# Tuning an antibody against a THUMP domain

The target is the THUMP domain of a probable tRNA sulfurtransferase from Staphylococcus aureus.

Target sequence: NEITYRLSKIFGIKSISPVLKVEKTIEAMSAAAIKFAQQFEENSTFKIDVKRADKNFPMDTYELQRELGGTVLKQIENVSVNVKRPDHEIRVEVRLDAIYMYEEV

Starting antibody Fv, with heavy chain (HC) and light chain (LC) each numbered sequentially: VH: QVQLQESGPGLVKPSQTLSLTCSFSGFSLTDTHYAVGWIRQPSGKGLEWLAHINSEGSPYYNPSLKSRLTISKDTSKNQVSLKITSVTAADTAVYFCARIQAEVHSLDSWGQGTLVTVSS VL: DIQMTQSTSSLSASVGDRVTITCRASQSIDGWLNWYQQKPGKAVKLLIYWANRLQSGVPSRFSGSGSGTDYTLTISSLQQEDFATYFCQQGYSLPLTFGQGTKLEIK

A model of the two together, with the target as the first chain:
């Protein structure tokens, strides 16, 4: 997997987060989601946010959010889901060439 | 506050099409984390999932009834509709709509249900 | 299709009792198990998701456990408002399927 970084602004402060370029398989996406979730603090909440630029990918947004949400819940005992006000948001961009995954702050 | 409410005909004759509408508030199907679906419960029996539709408009159907079911949505009106063709007495049940949360495949908010009786 | 079995259809108990309701899947469902409460005239209420996560707003006397094929819902000290029918549901694969229910009645 290739690591890149994105620049973002929060309250006038620039932040840098790693972006993982992963193969277009559920296995690669699951491994990346676990890597992000291992950094979550105890009793925090999360959601999985998928964008599909590649509309021909065989899993839709709902299916991907289900699979990756379940993967995190299975591997990380002390976290829970909150789609409205999550402490952590795992972003997944399904593009023609690859999948790009990062945590949104 | 999330609310869902079913509306339907009450009484339907055999061989006709049953049409149901779910009107909801407190969330929108523009949110990709949700789907809206239909579950039925015949008198004194268990719950049977029928169908759901996600924010992208992809429908999912119970294979046991798939040829008879059509689910559709109108996102701007916050409505989801279900049609069941060629009904028989076996389709008599209370019909519920519910919001489905994608990450855990749970039905986290339900309507109170509407009874549909199929009878001559 | 994954069949969900709740071996007890009806259970009698008193306020203050500890109650356990069981649910068995016909194959492993890998933690994808949710619990619901149904009362006459009221909307069905989600209690527990992902086997043991408490839904927001649900009292802490409710808890869930289990893995693989075998899951339980426990109510640690029954209250008057807990007399209802309880359903399990698997979210592992479509079609989504439910147990037939366990009716909890006043002894």
């Amino acid at each position: 997997n290739e690591i890149t970084y994105r620049l973002s602004k929060i309250f006038g402060i620039k932040s840098i987060s790693p972006v993982l370029k992963v193969e277009k398989t559920i296995e690669a996406m699951s491994a990346a989601a676990i890597k992000f979730a291992q950094q979550f603090e105890e009793n925090s909440t999360f959601k999985i946010d998928v964008k599909r630029a590649d509309k021909n990918f065989p899993m839709d947004t709902y299916e991907l959010q289900r699979e990756l949400g379940g993967t995190v819940l299975k591997q990380i005992e002390n976290v829970s889901v909150n789609v409205k006000r999550p402490d952590h948001e795992i972003r997944v961009e399904v593009r023609l060439d690859a999948i790009y995954m990062y945590e949104e702050v | 506050q999330v609310q869902l409410q079913e509306s339907g005909p009450g009484l339907v004759k055999p061989s006709q099409t049953l049409s149901l509408t779910c009107s909801f508030s407190g969330f929108s199907l523009t949110d990709t984390h949700y789907a809206v679906g239909w579950i039925r419960q015949p008198s004194g029996k268990g719950l049977e999932w029928l169908a759901h539709i996600n924010s992208e408009g992809s429908p999912y159907y119970n294979p046991s009834l798939k040829s008879r079911l059509t689910i559709s949505k109108d996102t701007s009106k916050n409505q989801v509709s279900l049609k069941i063709t060629s009904v028989t007495a076996a389709d008599t049940a209370v019909y519920f709509c519910a919001r489905i949360q994608a990450e855990v495949h749970s039905l986290d908010s339900w309507g109170q249900g509407t009874l549909v009786t199929v009878s001559s | 299709d994954i069949q969900m079995t709740q071996s007890t259809s009806s259970l009698s108990a008193s306020v203050g009792d500890r109650v356990t309701i069981t649910c068995r899947a016909s194959q492993s469902i890998d933690g994808w198990l949710n619990w619901y409460q149904q009362k006459p005239g009221k909307a069905v209420k989600l209690l527990i998701y992902w086997a043991n996560r408490l839904q927001s707003g649900v009292p802490s006397r409710f808890s869930g456990s289990g893995s693989g094929t075998d899951y339980t819902l426990t109510i640690s000290s029954l209250q008057q408002e807990d007399f209802a029918t309880y359903f399990c549901q698997q979210g592992y694969s479509l079609p989504l399927t439910f147990g037939q229910g366990t009716k909890l009645e006043i002894k």

All structures here, and all verdicts on binding, are computed rather than measured.

## The heavy chain around target Tyr62

Problem: HC Asn54, in CDR-H2, hydrogen-bonds to target Asp60 and rests against target Tyr62. What does HC Asn54Leu do?

Solution: Predicted binding is about the same, so the start remains the working design. Leucine still touches Tyr62 but cannot bond to Asp60, and nearby HC Glu56 and HC Ser58 lose polar contacts too. The contacts don't explain why this costs so little.

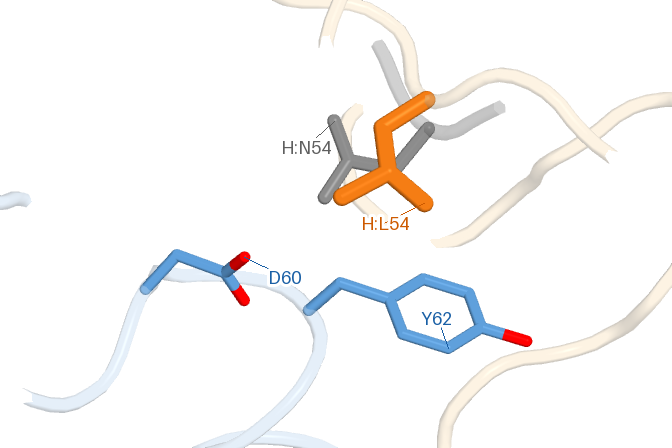
HC Asn54Leu beside target Asp60 and Tyr62, with the old side chain gray, the new one orange and target residues blue. These views use one predicted model apiece and draw its polar contacts as dashes; the text follows the consensus of the predictions, so the two can differ.

Problem: HC His105, in CDR-H3, lies against the target's helical Tyr62 and Arg66, hydrogen-bonding to both. How does HC His105Glu fare?

Solution: It is predicted to bind more tightly and becomes the working design. Glutamate touches both residues, keeps the Tyr62 bond and forms a salt bridge with Arg66. Giving the arginine a negatively charged partner probably accounts for the gain.

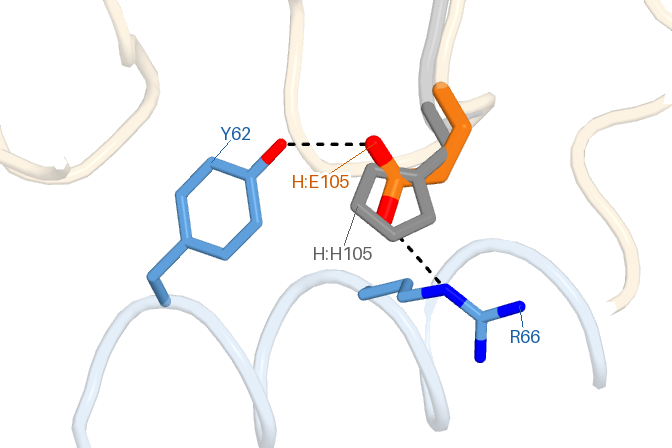
HC His105Glu with target Tyr62 and Arg66.

Problem: HC Thr32, in CDR-H1, touches target Thr61 and bonds to target Gln65 through both backbone and side chain. HC His52, in CDR-H2, only grazes target Tyr62. What about HC Thr32Leu with HC His52Tyr?

Solution: The pair is expected to make little difference and is set aside. Leucine loses the side-chain bond to Gln65, while tyrosine settles against Tyr62. Loss and gain may cancel, though neither swap is tested alone.

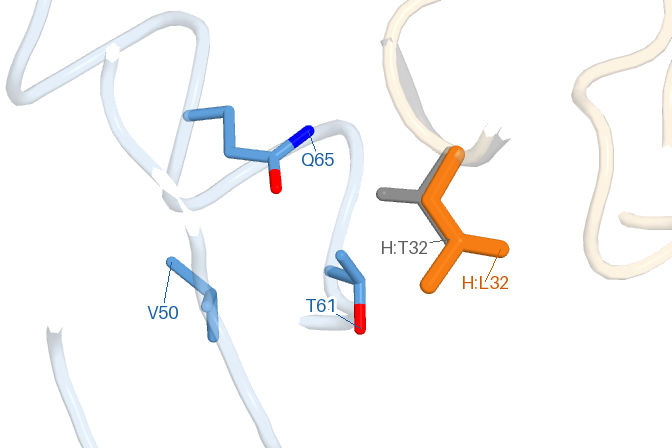
HC Thr32Leu near target Val50, Thr61 and Gln65.

Problem: HC Asn54 still bonds to target Asp60 beside target Tyr62. What happens with an aromatic ring here, HC Asn54Tyr?

Solution: The swap is expected to hurt, so asparagine stays. Tyrosine contacts Tyr62, but Asp60 loses its bonds to both this position and HC Ser58. The ring may be too bulky for this polar cluster.

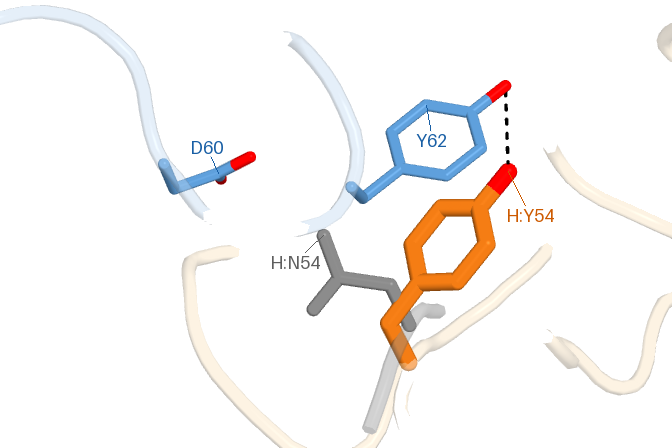
HC Asn54Tyr next to target Asp60 and Tyr62.

## The target's loops and neighboring helix

Problem: LC Arg53, in CDR-L2, hydrogen-bonds to the backbone of target Leu73, Ile76 and Val79. What if LC Arg53Lys is combined with HC Asn54His, at the position contacting target Asp60 and Tyr62?

Solution: Modelled binding holds steady, and neither swap is kept. Histidine preserves the Asp60 bond and touches both Asp60 and Tyr62. Lysine, with fewer hydrogen-bond donors than arginine, bonds only to Val79. Either the other backbone bonds are dispensable or histidine may be compensating.

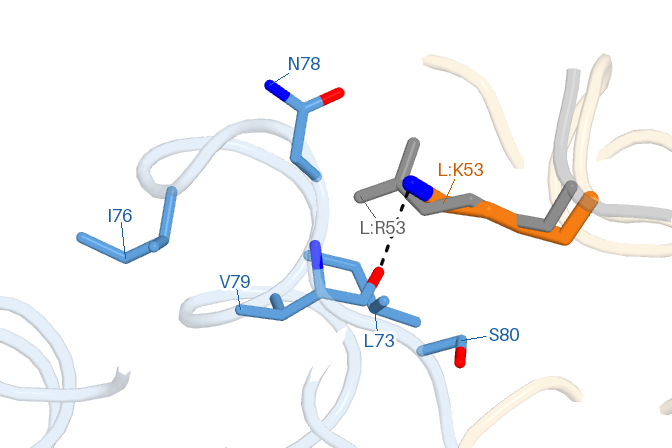
LC Arg53Lys among target Leu73, Ile76 and Val79.

Problem: HC Tyr60, in CDR-H2, hydrogen-bonds to target Asp60 and Glu63, while HC Glu105 engages target Tyr62 and Arg66. Where do HC Tyr60Arg and HC Glu105Thr lead together?

Solution: They leave predicted binding roughly level, and the working design stands. Arginine forms a salt bridge with Glu63, whereas threonine manages just a hydrogen bond to Arg66. One salt bridge appears as another vanishes, so the tie could hide opposing effects.

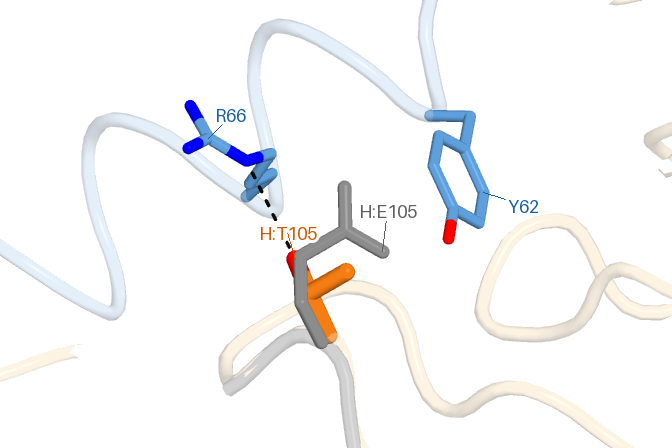
HC Glu105Thr facing target Tyr62 and Arg66.

Problem: Little HC Ala102, in CDR-H3, sits against target Tyr62. How does the much larger side chain of HC Ala102Phe compare?

Solution: This variant is predicted to bind more weakly and is dropped. Phenylalanine touches Tyr62, but HC Ala35 no longer does, and HC Asn54 and HC Glu56 each lose a hydrogen bond. The ring likely crowds the neighboring loops.

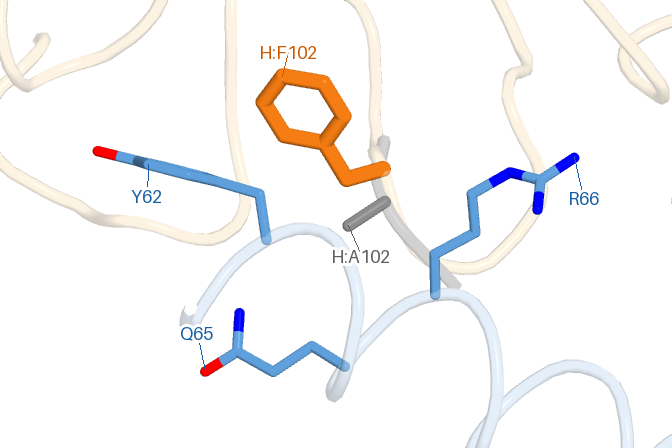
HC Ala102Phe with target Tyr62, Gln65 and Arg66.

## The target's strand and acidic patch

Problem: HC His33, in CDR-H1, touches target Lys47, Ile48, Asp49, Gln65 and Val83, bonding to Asp49 and the Ile48 backbone. What follows from HC His33Asn?

Solution: No real change in binding is predicted, and histidine stays. Asparagine keeps the Ile48 backbone bond and the Val83 contact, and bonds to Lys47 and Gln65 instead of Asp49. These new bonds may make up for its smaller surface.

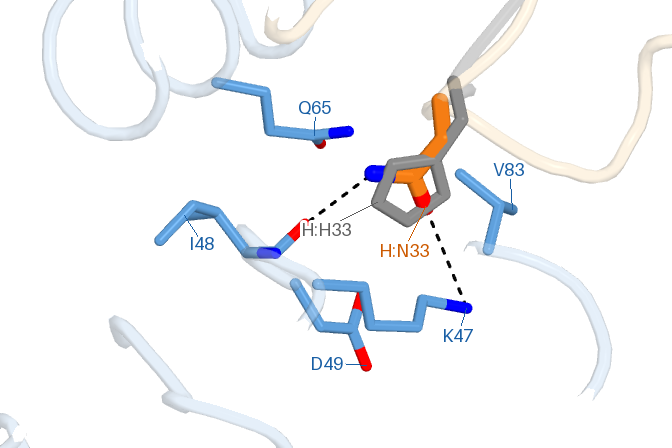
HC His33Asn amid target Lys47, Ile48, Asp49, Gln65 and Val83.

Problem: HC Glu56, in CDR-H2, forms a salt bridge with target Arg52 and bonds to target Thr61, yet sits near the negative charge of target Asp60. What does the uncharged HC Glu56Asn do?

Solution: It is expected to hurt and is not kept. Asparagine bonds to Asp60 but gives up Arg52 and Thr61. Glutamate's reach and charge apparently outweigh any repulsion from Asp60.

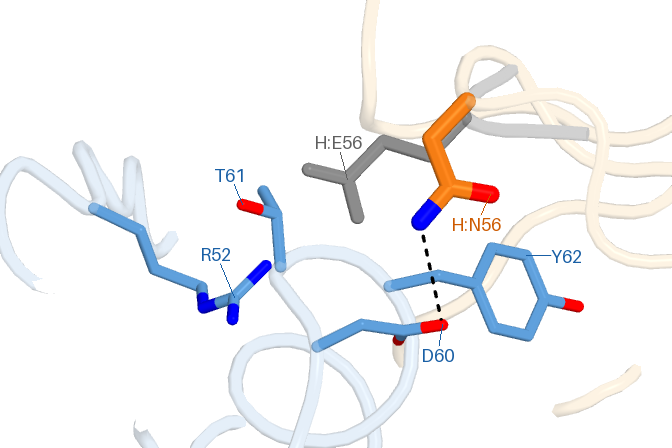
HC Glu56Asn near target Arg52, Asp60 and Thr61.

Problem: HC Tyr60 offers its hydroxyl to two acids, target Asp60 and Glu63. How does HC Tyr60Lys fare?

Solution: The lysine variant is predicted to bind more tightly and takes over as the working design. A salt bridge to Glu63 replaces the two hydrogen bonds. Positive charge seems to suit this acidic patch, which fits the idea that arginine here earlier offset the loss of HC Glu105.

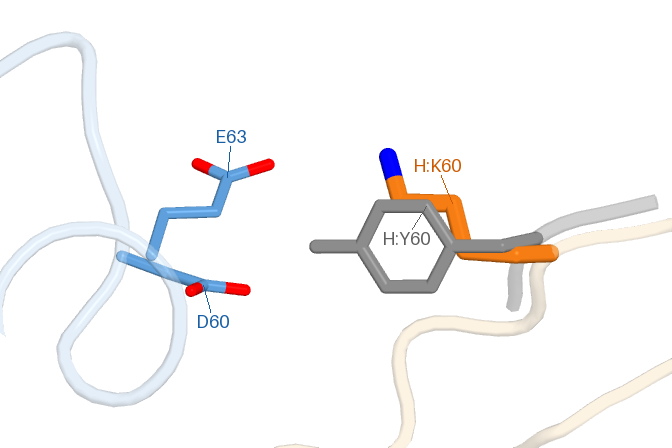
HC Tyr60Lys beside target Asp60 and Glu63.

## The surface from target Gly69 to Val83

Problem: LC Trp50, in CDR-L2, covers target Gly70, Leu73 and Lys74 on the helix. What comes of LC Trp50Met?

Solution: Computed binding barely moves, so tryptophan remains. Methionine covers the same three residues, with some contacts shifting elsewhere. A flexible hydrophobic chain can apparently stand in for the ring.

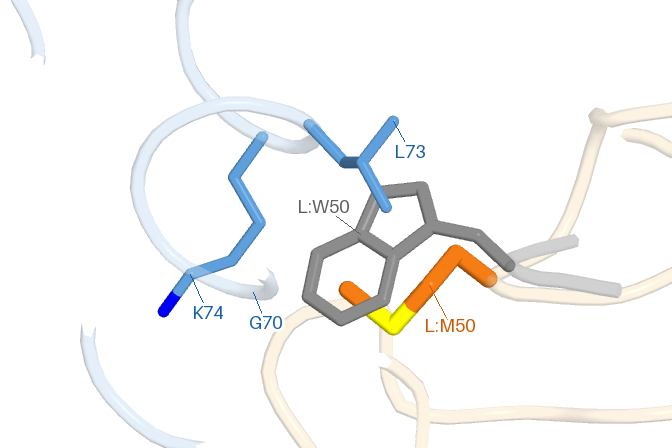
LC Trp50Met against target Gly70, Leu73 and Lys74.

Problem: HC Glu103, in CDR-H3, bonds to the backbone of target Ile48 and touches target Gln65, Gly69 and Val81. What is the effect of HC Glu103Phe?

Solution: The prediction is a tie, and glutamate stays. Phenylalanine forfeits the hydrogen bond but spreads onto target Lys47, Ile48 and Val83 while retaining the other contacts. Broader packing plausibly repays the lost bond.

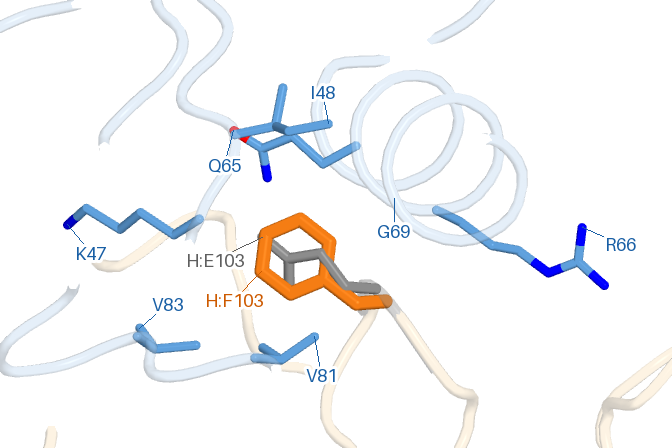
HC Glu103Phe among target Lys47, Ile48, Gln65, Gly69, Val81 and Val83.

Problem: HC Tyr34, in CDR-H1, leans on target Val83, and HC Ser58, in CDR-H2, now only brushes target Asp60. What about HC Tyr34Arg with HC Ser58His?

Solution: Together they are expected neither to help nor to hurt, and both are left out. Arginine scarcely reaches the target, while histidine touches Asp60 and bonds to it. Contact gained at one site may balance contact lost at the other.

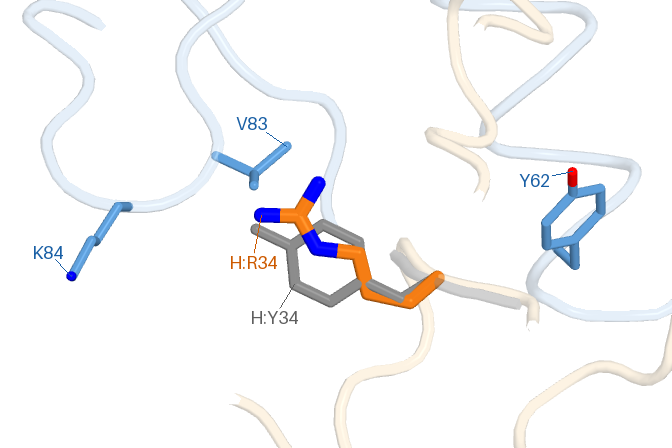
HC Tyr34Arg near target Tyr62, Val83 and Lys84.

## CDR-H2 and CDR-H3 at target Tyr62 and Arg66

Problem: HC Asn54 retains its contacts with target Asp60 and Tyr62. How does HC Asn54Leu behave now that the working design carries HC Lys60 and HC Glu105?

Solution: Here it is predicted to bind more weakly and is rejected. As before, the Asp60 bond disappears, and HC Glu56 lets go of target Arg52 and the backbone of target Thr61. Asparagine may help organize this network, but the contacts leave unclear why its loss matters more than in the first trial.

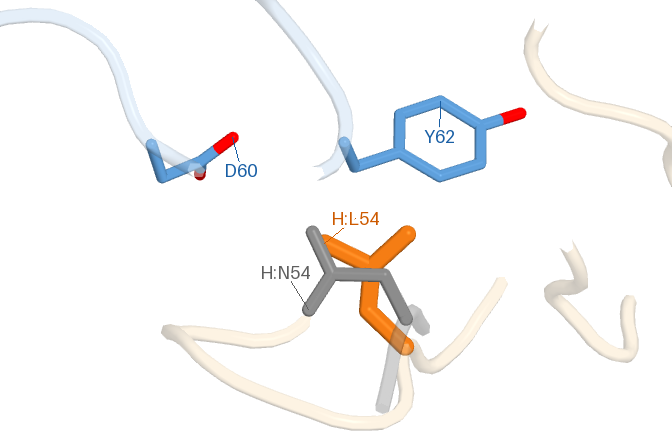
HC Asn54Leu alongside target Asp60 and Tyr62.

Problem: HC Glu105 bonds to target Tyr62 and pairs with target Arg66. What happens with HC Glu105Gly?

Solution: Glycine is expected to hurt, so glutamate is retained. The position no longer makes any lasting contact with the target. The missing salt bridge, hydrogen bond and packing are the likely cause, and glycine may also loosen the loop.

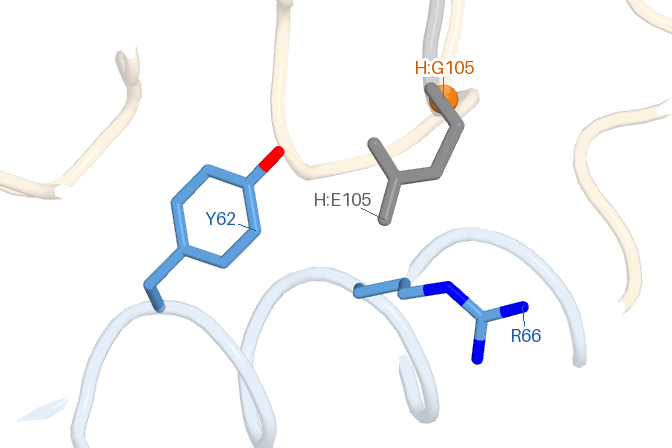
HC Glu105Gly opposite target Tyr62 and Arg66.

Problem: In CDR-H3, HC Ala102 touches target Tyr62, while HC Val104 hardly meets target Leu73 and Val81. What do HC Ala102Ser and HC Val104Thr do together?

Solution: The pair is expected to help, and both swaps join the working design. Serine keeps the Tyr62 contact and adds a hydrogen bond to target Gln65, while threonine rests on Val81. Adding hydroxyls with little extra bulk may refine the fit, though the trial cannot divide the credit.

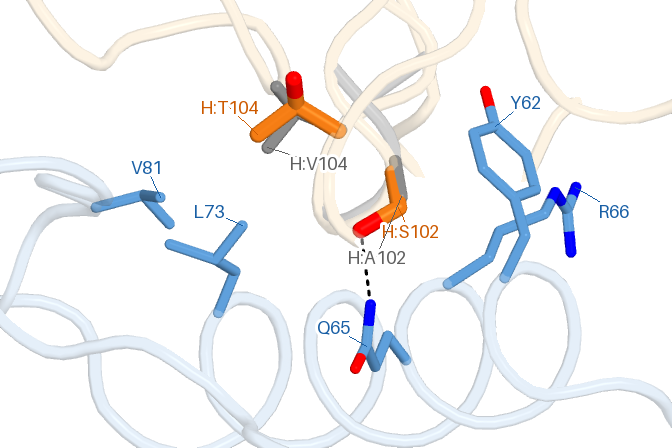
HC Ala102Ser and HC Val104Thr with target Tyr62, Gln65, Leu73 and Val81.

Problem: HC Ala35, in CDR-H1, touches target Tyr62, and HC Glu105 holds both that residue and target Arg66. How does the more hydrophobic pairing of HC Ala35Val and HC Glu105Leu fare?

Solution: It is predicted to bind far more weakly and is discarded. Both positions still touch their partners, but leucine makes neither the salt bridge nor the hydrogen bond. It may leave Arg66 covered without a countercharge, and valine may crowd Tyr62. Either swap or both could be responsible.

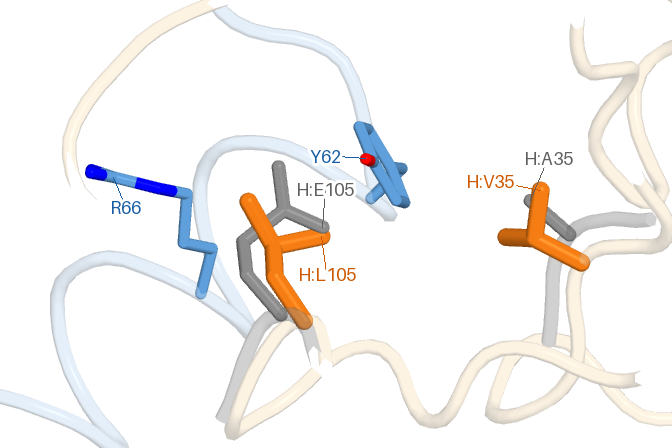
HC Glu105Leu and HC Ala35Val around target Tyr62 and Arg66.

Problem: HC Glu105 reaches target Tyr62 and Arg66 with its carboxylate. What if HC Glu105Asp shortens the side chain by one carbon?

Solution: Predicted binding is essentially unchanged, and glutamate stays. Aspartate no longer packs against Tyr62 but keeps its hydrogen bond and the Arg66 salt bridge. Charge appears to matter more here than exact length.

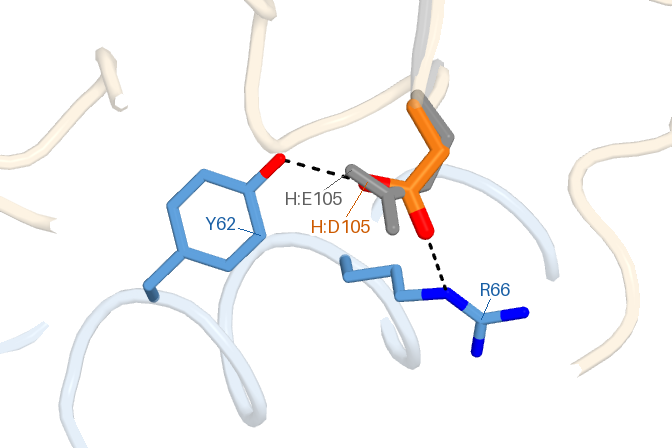
HC Glu105Asp beside target Tyr62 and Arg66.

## The whole interface

The best design carries HC Tyr60Lys, HC Ala102Ser, HC Val104Thr and HC His105Glu, with the LC unchanged. It is predicted to bind far more tightly than the start, and its interface is modelled with confidence.

Final sequence: VH: QVQLQESGPGLVKPSQTLSLTCSFSGFSLTDTHYAVGWIRQPSGKGLEWLAHINSEGSPKYNPSLKSRLTISKDTSKNQVSLKITSVTAADTAVYFCARIQSETESLDSWGQGTLVTVSS VL: DIQMTQSTSSLSASVGDRVTITCRASQSIDGWLNWYQQKPGKAVKLLIYWANRLQSGVPSRFSGSGSGTDYTLTISSLQQEDFATYFCQQGYSLPLTFGQGTKLEIK

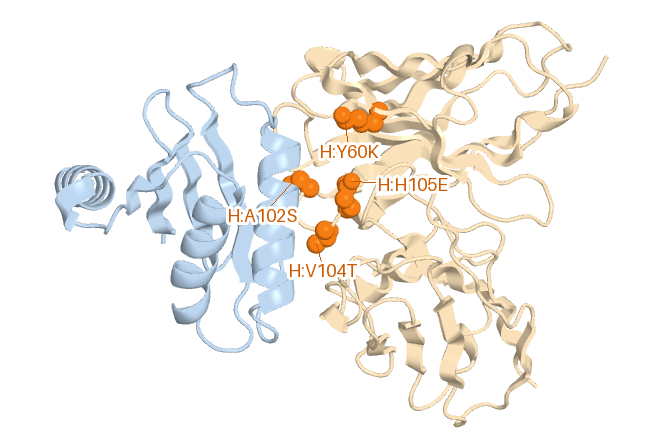
The final complex, with the target pale blue, the antibody pale orange and the side chains that differ from the start as orange spheres.

The predictions favor matching the charges on the target's helix: glutamate or aspartate at HC 105 for target Arg66, and lysine at HC 60 for target Glu63. They also favor keeping HC Glu56 for target Arg52 and Thr61, and a compact hydrogen-bonding residue such as asparagine at HC 54 for target Asp60. HC Ser102 and HC Thr104 are favored as a pair, meeting target Gln65 and Val81.

There is more freedom where a replacement offers comparable contacts, as with asparagine at HC 33, phenylalanine at HC 103 or methionine at LC 50. The models argue against large rings at HC 54 and HC 102 beside target Tyr62, leucine at HC 54, and removing the acid from HC 56 or HC 105.